Side-chain changes in an antibody Fv designed against SAR1A

A helical tyrosine was the most distinctive residue of the site on the target, the GTP-binding protein SAR1A from Pentapetalae. All structures and binding effects were computed rather than measured, and may be mistaken.

Target sequence: MKVDAVVYLVDSCDKERFAESKKELDALLSDEALTNVPFLILGNKIDISYAASEDKLRYSLGLTNFTTGKGKVNLADSNVRPLEVFMCSIVRKMGYGDGFKWLSQYIK

Starting design: VH: EVQLVESGGGLVQPGGSLRLSCAASGYTFDDYYVNWVRQAPGKGLEWVGRIGTKFDFIQYSGKFKGRFTISADTSKNTAYLQMNSLRAEDTAVYYCARSSIDNPGVFEVWGQGTLVTVSS VL: DIQMTQSPSSLSASVGDRVTITCRSSQSILLLNTKRYLEWYQQKPGKAPKLLIYKASNLQSGVPSRFSGSGSGTDFTLTISSLQPEDFATYYCFQASPISSTFGQGTKVEIK

Numbering runs sequentially along each chain. Binder residues are marked heavy or light, and unmarked residues belong to the target. At the start, heavy Tyr33, Lys54, Phe55, Phe57 and Ile101 surrounded target Tyr59, while the light chain reached Asp26, Leu29, Phe66 and Asn79, among others. Each step was made on the best design so far, the current lead.

Step 1. The heavy Tyr33His variant was expected to bind more weakly than the starting design. Histidine still lay against Tyr59 and added a hydrogen bond to it, but heavy Lys54 lost its packing with Tyr59 and heavy Phe55 with Asp55. The smaller, more polar ring may have supported this cluster less well.

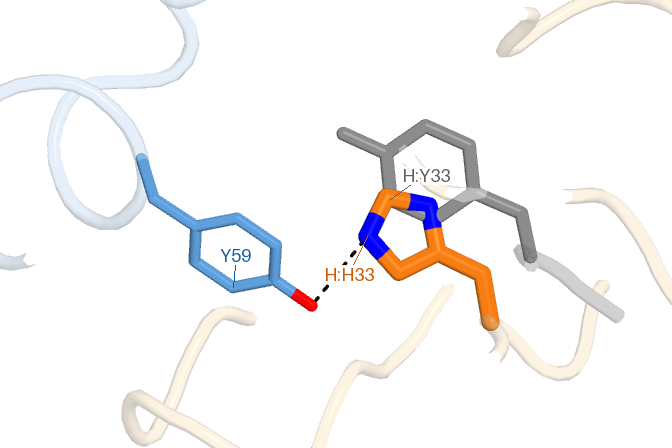
Heavy Tyr33His beside Tyr59, with the old side chain gray, the new one orange and the target blue. Here and below, any dashes link polar atoms that lie close in one sampled model; some don't hold up in repeat predictions, and the text doesn't count them.

Step 2. With heavy Asp102Glu + light Leu32Phe introduced, predicted affinity rose, and the variant became the current lead. Light Leu32 had only grazed the target, whereas phenylalanine rested on Phe66, Thr67 and Thr68. Heavy residue 102 exchanged a backbone hydrogen bond to Asn65 for packing, and heavy Thr53 and Lys54 gained backbone hydrogen bonds to Tyr59. The broad ring plausibly covered the target loop better, although neither change was tested alone.

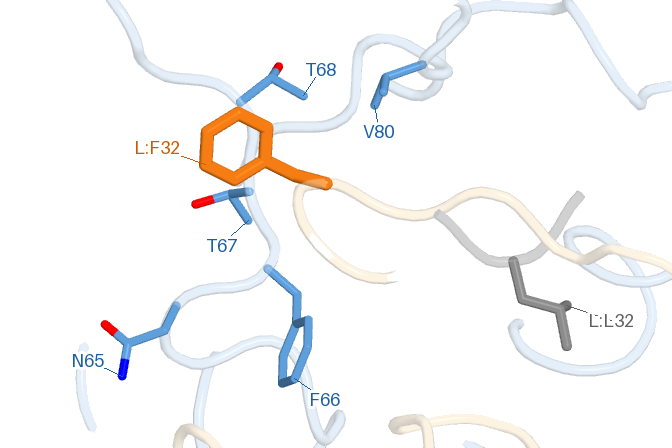
Light Leu32Phe near Phe66, Thr67 and Thr68, with the old binder laid onto the new pose.

Step 3. Heavy Gly52Tyr, placed in the current lead, seemed strongly unfavorable to modelled binding. Glycine had made a backbone hydrogen bond to Tyr59, and the variant could not be placed reliably on the target. There was probably no room for a bulky ring.

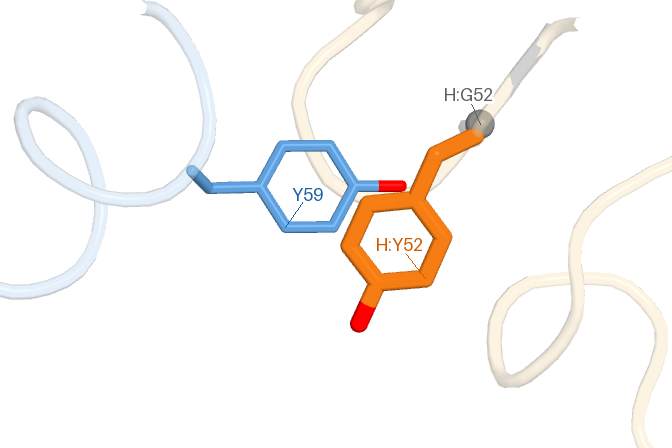
Heavy Gly52Tyr beside Tyr59, with the variant laid onto the earlier pose.

Step 4. Introducing light Leu31Gln kept predicted affinity about the same, and the change was not retained. Leucine had contacted Leu29, while glutamine lay against Thr35. Light Phe32 took over the Leu29 contact and light Tyr37 gained packing with Asn65, so gains may have balanced the loss.

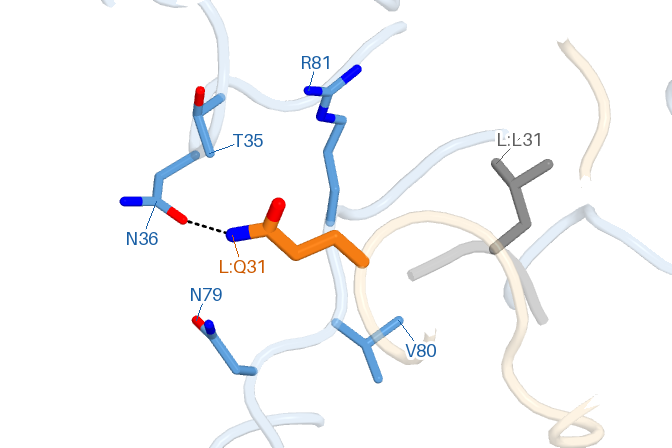
Light Leu31Gln near Thr35, Asn79 and Arg81, with the old binder laid onto the new pose.

Step 5. Heavy Gly52Asp + light Pro98Asn was predicted to be a large setback, with no dependable binding geometry. The glycine had bonded to Tyr59 through its backbone, and the proline had done likewise with Lys22 while touching Gly62 and Phe66. Crowding at heavy position 52 would agree with step 3, but losing the rigid proline could also have mattered.

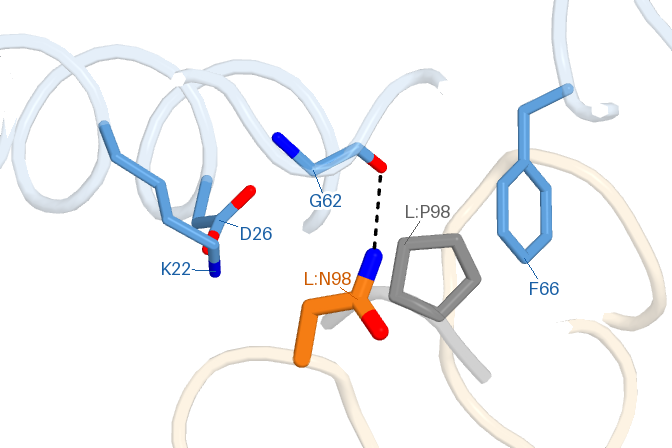
Light Pro98Asn among Lys22, Asp26, Gly62 and Phe66.

Step 6. After heavy Asp30Thr + light Ile99Val, modelled binding moved upward, and both changes were carried forward. The smaller valine kept isoleucine's contacts with Asp26 and Leu29. Heavy Asp30 had only brushed Tyr59, threonine made no consistent contact, and heavy Phe55 lost a backbone hydrogen bond to Ser60. These contacts did not explain the gain.

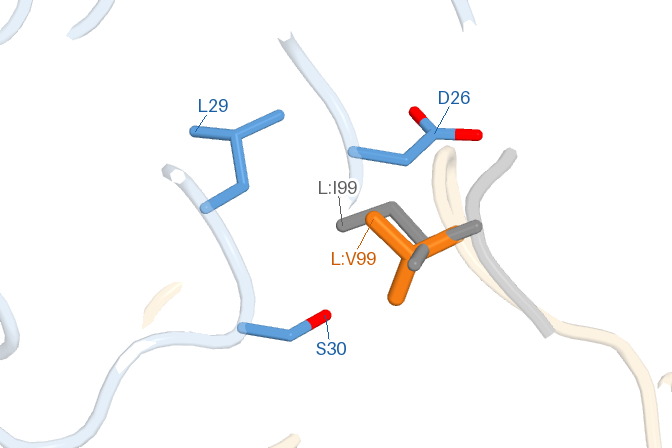
Light Ile99Val beside Asp26, Leu29 and Ser30.

Step 7. The heavy Phe55Ala variant was expected to bind far more weakly than the current lead. The ring had spanned Asp55, Lys56 and Tyr59 along the target helix, but alanine reached only Tyr59. Heavy Lys54 also lost its hold on Tyr59, and heavy Asp56 its backbone hydrogen bond to Ser60. The ring thus appeared both to cover the helix and to position its own loop.

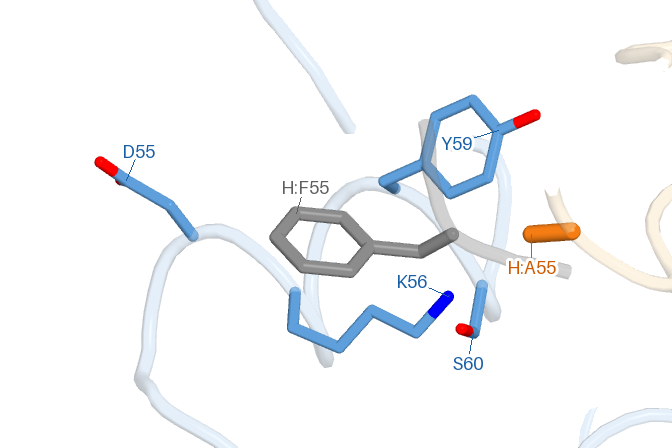
Heavy Phe55Ala facing Asp55, Lys56, Tyr59 and Ser60.

Step 8. With heavy Phe57Tyr + light Leu30Asn introduced, predicted affinity held roughly steady, and the current lead stood. Tyrosine preserved the ring's contacts with Lys22, Tyr59 and Gly62, though not Ser60. Light residue 30 skimmed Asn79 and Val80 before and after. A conserved ring and a peripheral change probably disturbed little.

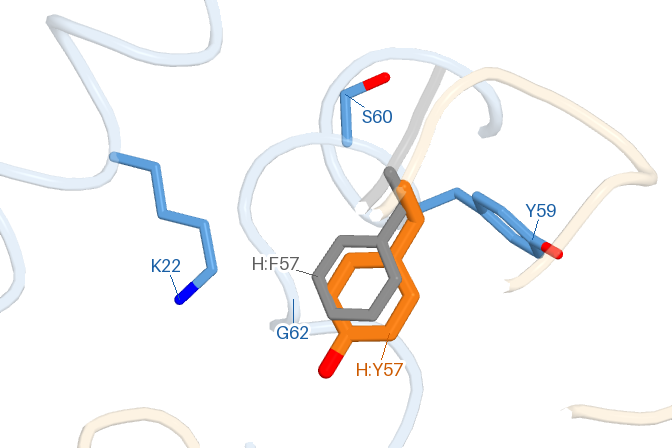
Heavy Phe57Tyr among Lys22, Tyr59, Ser60 and Gly62.

Step 9. Light Leu30Tyr seemed inconsequential for computed binding and was set aside. Like leucine, tyrosine made only glancing contact with Asn79, Val80 and Arg81, and it also brushed Ser78. The extra bulk apparently found no surface to settle on.

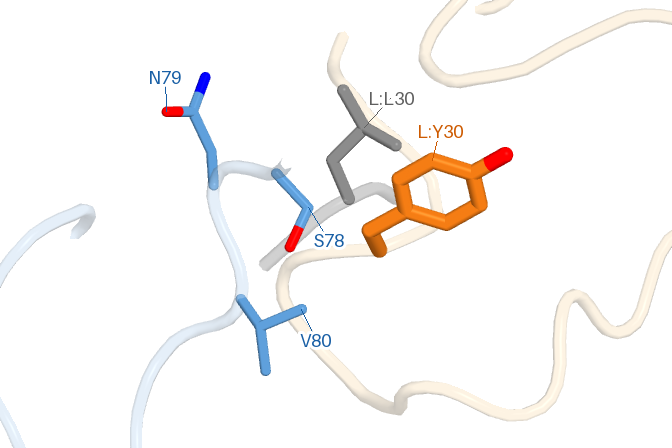
Light Leu30Tyr near Ser78, Asn79 and Val80.

Step 10. Introducing heavy Tyr33Phe + heavy Glu102Arg left predicted affinity about level, and neither was kept. Phenylalanine still lay against Tyr59, suggesting, with step 1, that the six-membered ring mattered more than its hydroxyl. Arginine retained the packing and backbone bond that glutamate by then had with Asn65, and added another hydrogen bond there. Heavy Asp56 lost its bond to Ser60, possibly offsetting this.

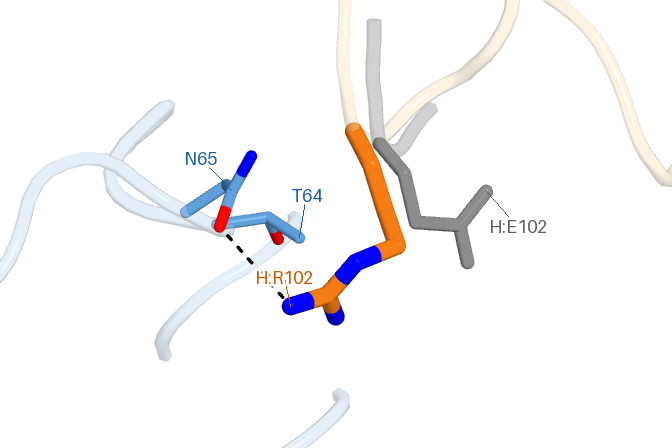
Heavy Glu102Arg beside Thr64 and Asn65.

Step 11. Heavy Phe55Val + light Leu31Val was computed to be a severe setback, and no trustworthy pose emerged. The phenylalanine had covered Asp55, Lys56 and Tyr59, and the leucine Thr35 and Arg81. Given step 7, loss of the ring was the likelier cause, though the changes were not separated.

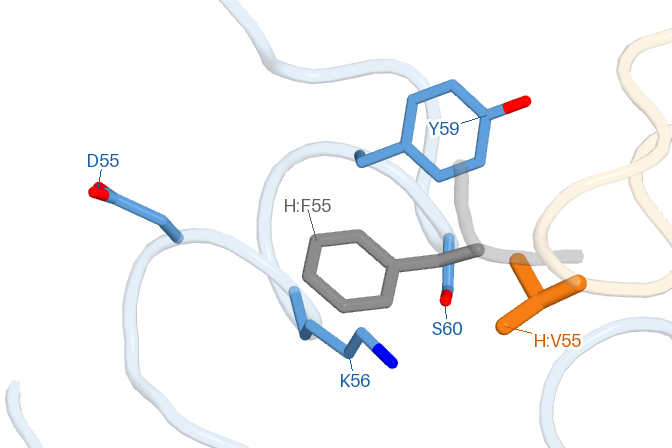
Heavy Phe55Val with Asp55, Lys56, Tyr59 and Ser60.

Step 12. After heavy Phe55Leu + light Ser97Leu, modelled binding moved sharply downward, again without a reliable pose. Light Ser97 had scarcely reached Phe66, whereas heavy Phe55 had lain along the helix. Hydrophobicity alone may not have replaced the flat ring, although added bulk at light position 97 could also have hurt.

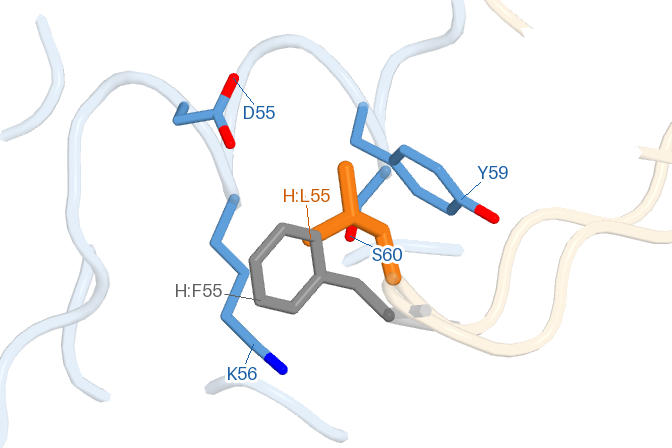
Heavy Phe55Leu near Asp55, Lys56 and Tyr59, with the variant laid onto the earlier pose.

Step 13. The heavy Phe57Leu + light Ser97Trp variant was expected to bind more weakly than the current lead. Leucine kept contact with Lys22, Tyr59 and Ser60 but lost Gly62, and tryptophan merely grazed Asp26 in place of Phe66. The binder shifted, gaining contacts through light Phe32 while losing others, including the bond from heavy Asp56 to Ser60. Either change could have been responsible.

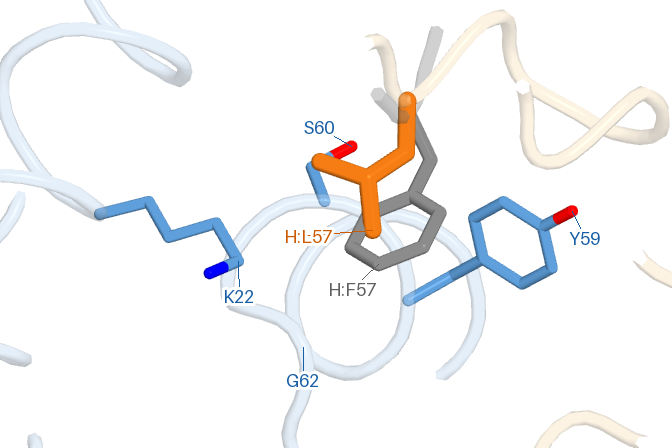
Heavy Phe57Leu among Lys22, Tyr59, Ser60 and Gly62.

Step 14. With light Leu31Glu introduced, predicted affinity rose, and this variant became the current lead. Leucine had rested on Thr35 and Arg81, whereas glutamate lay against Asn79 and formed a backbone-to-backbone hydrogen bond with it. Light Ser28 also bonded to Asn79, light Leu30 met Arg81, and light Phe32 regained Phe66. Better seating of this loop apparently outweighed the like charge of nearby Asp77 and a lost bond from light Pro98 to Lys22.

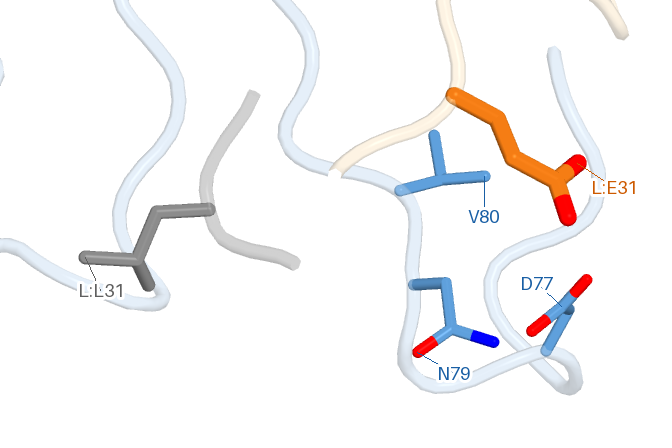
Light Leu31Glu near Asp77, Asn79 and Val80, with the old binder laid onto the new pose.

Step 15. Light Glu31Gln, placed in the current lead, seemed unfavorable to modelled binding. It removed the like-charge pairing with Asp77, but glutamine left Asn79 to hydrogen-bond with Asn36, and light Ser28 and Leu30 lost Asn79 too. This agreed with step 4, although the contacts did not show why the loop's seating should depend on a carboxylate.

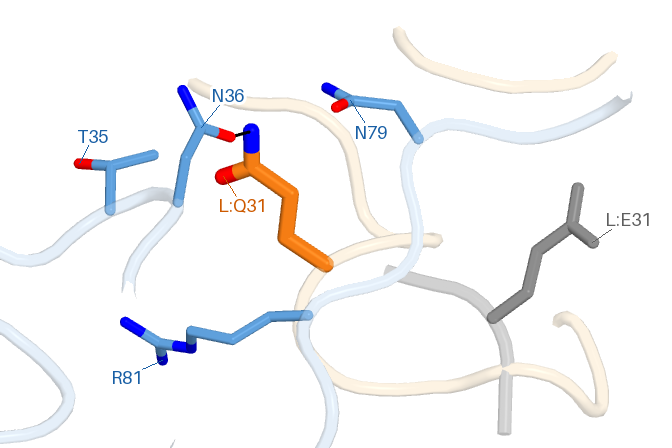
Light Glu31Gln near Thr35, Asn36 and Asn79, with the old binder laid onto the new pose.

Step 16. Introducing heavy Asp56Pro lowered predicted affinity. The backbone hydrogen bond to Ser60 survived, but the light chain rearranged. Despite new contacts elsewhere, light Leu30 lost Arg81, light Glu31 its backbone bond to Asn79, and light Phe32 its packing with Phe66. Proline's constrained backbone may have acted indirectly, since the local contact offered no explanation.

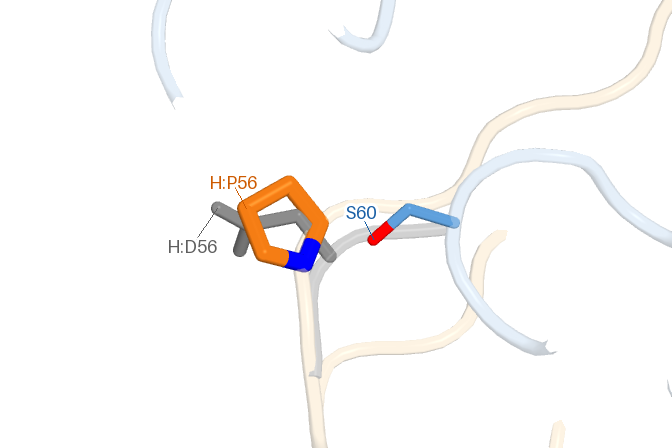
Heavy Asp56Pro beside Ser60.

Step 17. Heavy Thr30Asp + light Glu31Gln was predicted to be a large setback. Glutamine touched Asn79 without glutamate's backbone bond, and the bonds from light Ser28 to Asn79 and heavy Asp56 to Ser60 disappeared. Neither residue at heavy position 30 made lasting contact. The drop nevertheless exceeded that of step 15, suggesting an indirect cost of aspartate there.

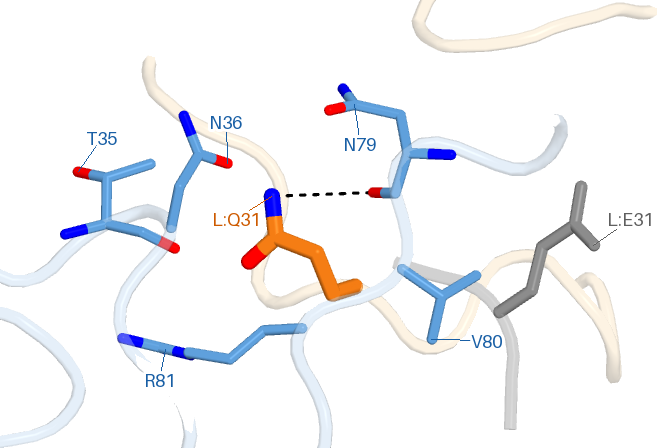
Light Glu31Gln near Asn79, Val80 and Arg81, with the old binder laid onto the new pose.

The best design overall came from step 14 and was predicted to bind far better than the start, with a confidently modelled interface. It carried heavy Asp30Thr + Asp102Glu and light Leu31Glu + Leu32Phe + Ile99Val.

Final design: VH: EVQLVESGGGLVQPGGSLRLSCAASGYTFTDYYVNWVRQAPGKGLEWVGRIGTKFDFIQYSGKFKGRFTISADTSKNTAYLQMNSLRAEDTAVYYCARSSIENPGVFEVWGQGTLVTVSS VL: DIQMTQSPSSLSASVGDRVTITCRSSQSILEFNTKRYLEWYQQKPGKAPKLLIYKASNLQSGVPSRFSGSGSGTDFTLTISSLQPEDFATYYCFQASPVSSTFGQGTKVEIK

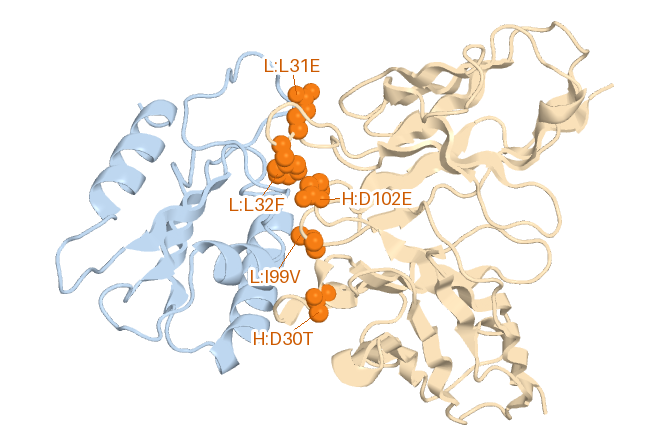
The final complex, with the target pale blue, the binder pale orange and side chains that differ from the start as orange spheres.

The predictions favored an aromatic enclosure of Tyr59, with phenylalanine at heavy 55 and phenylalanine or tyrosine at heavy 33 and 57, supported by heavy Ile101 and backbone bonds to Tyr59 and Ser60. On the light chain, they favored glutamate at 31, with its loop seated against Asn79. Light Phe32 over Phe66 and Thr67, compact nonpolar light Pro98 and Val99 beside Leu29, and uncharged heavy Thr30 were also favored, although that evidence came from paired changes. Light 30 and heavy 102 tolerated varied side chains. The predictions argued against removing the ring at heavy 55, giving heavy 52 a bulky side chain, or placing histidine at heavy 33 or proline at heavy 56. Less certainly, they disfavored aspartate at heavy 30 or 52, leucine at heavy 57 and large residues at light 97.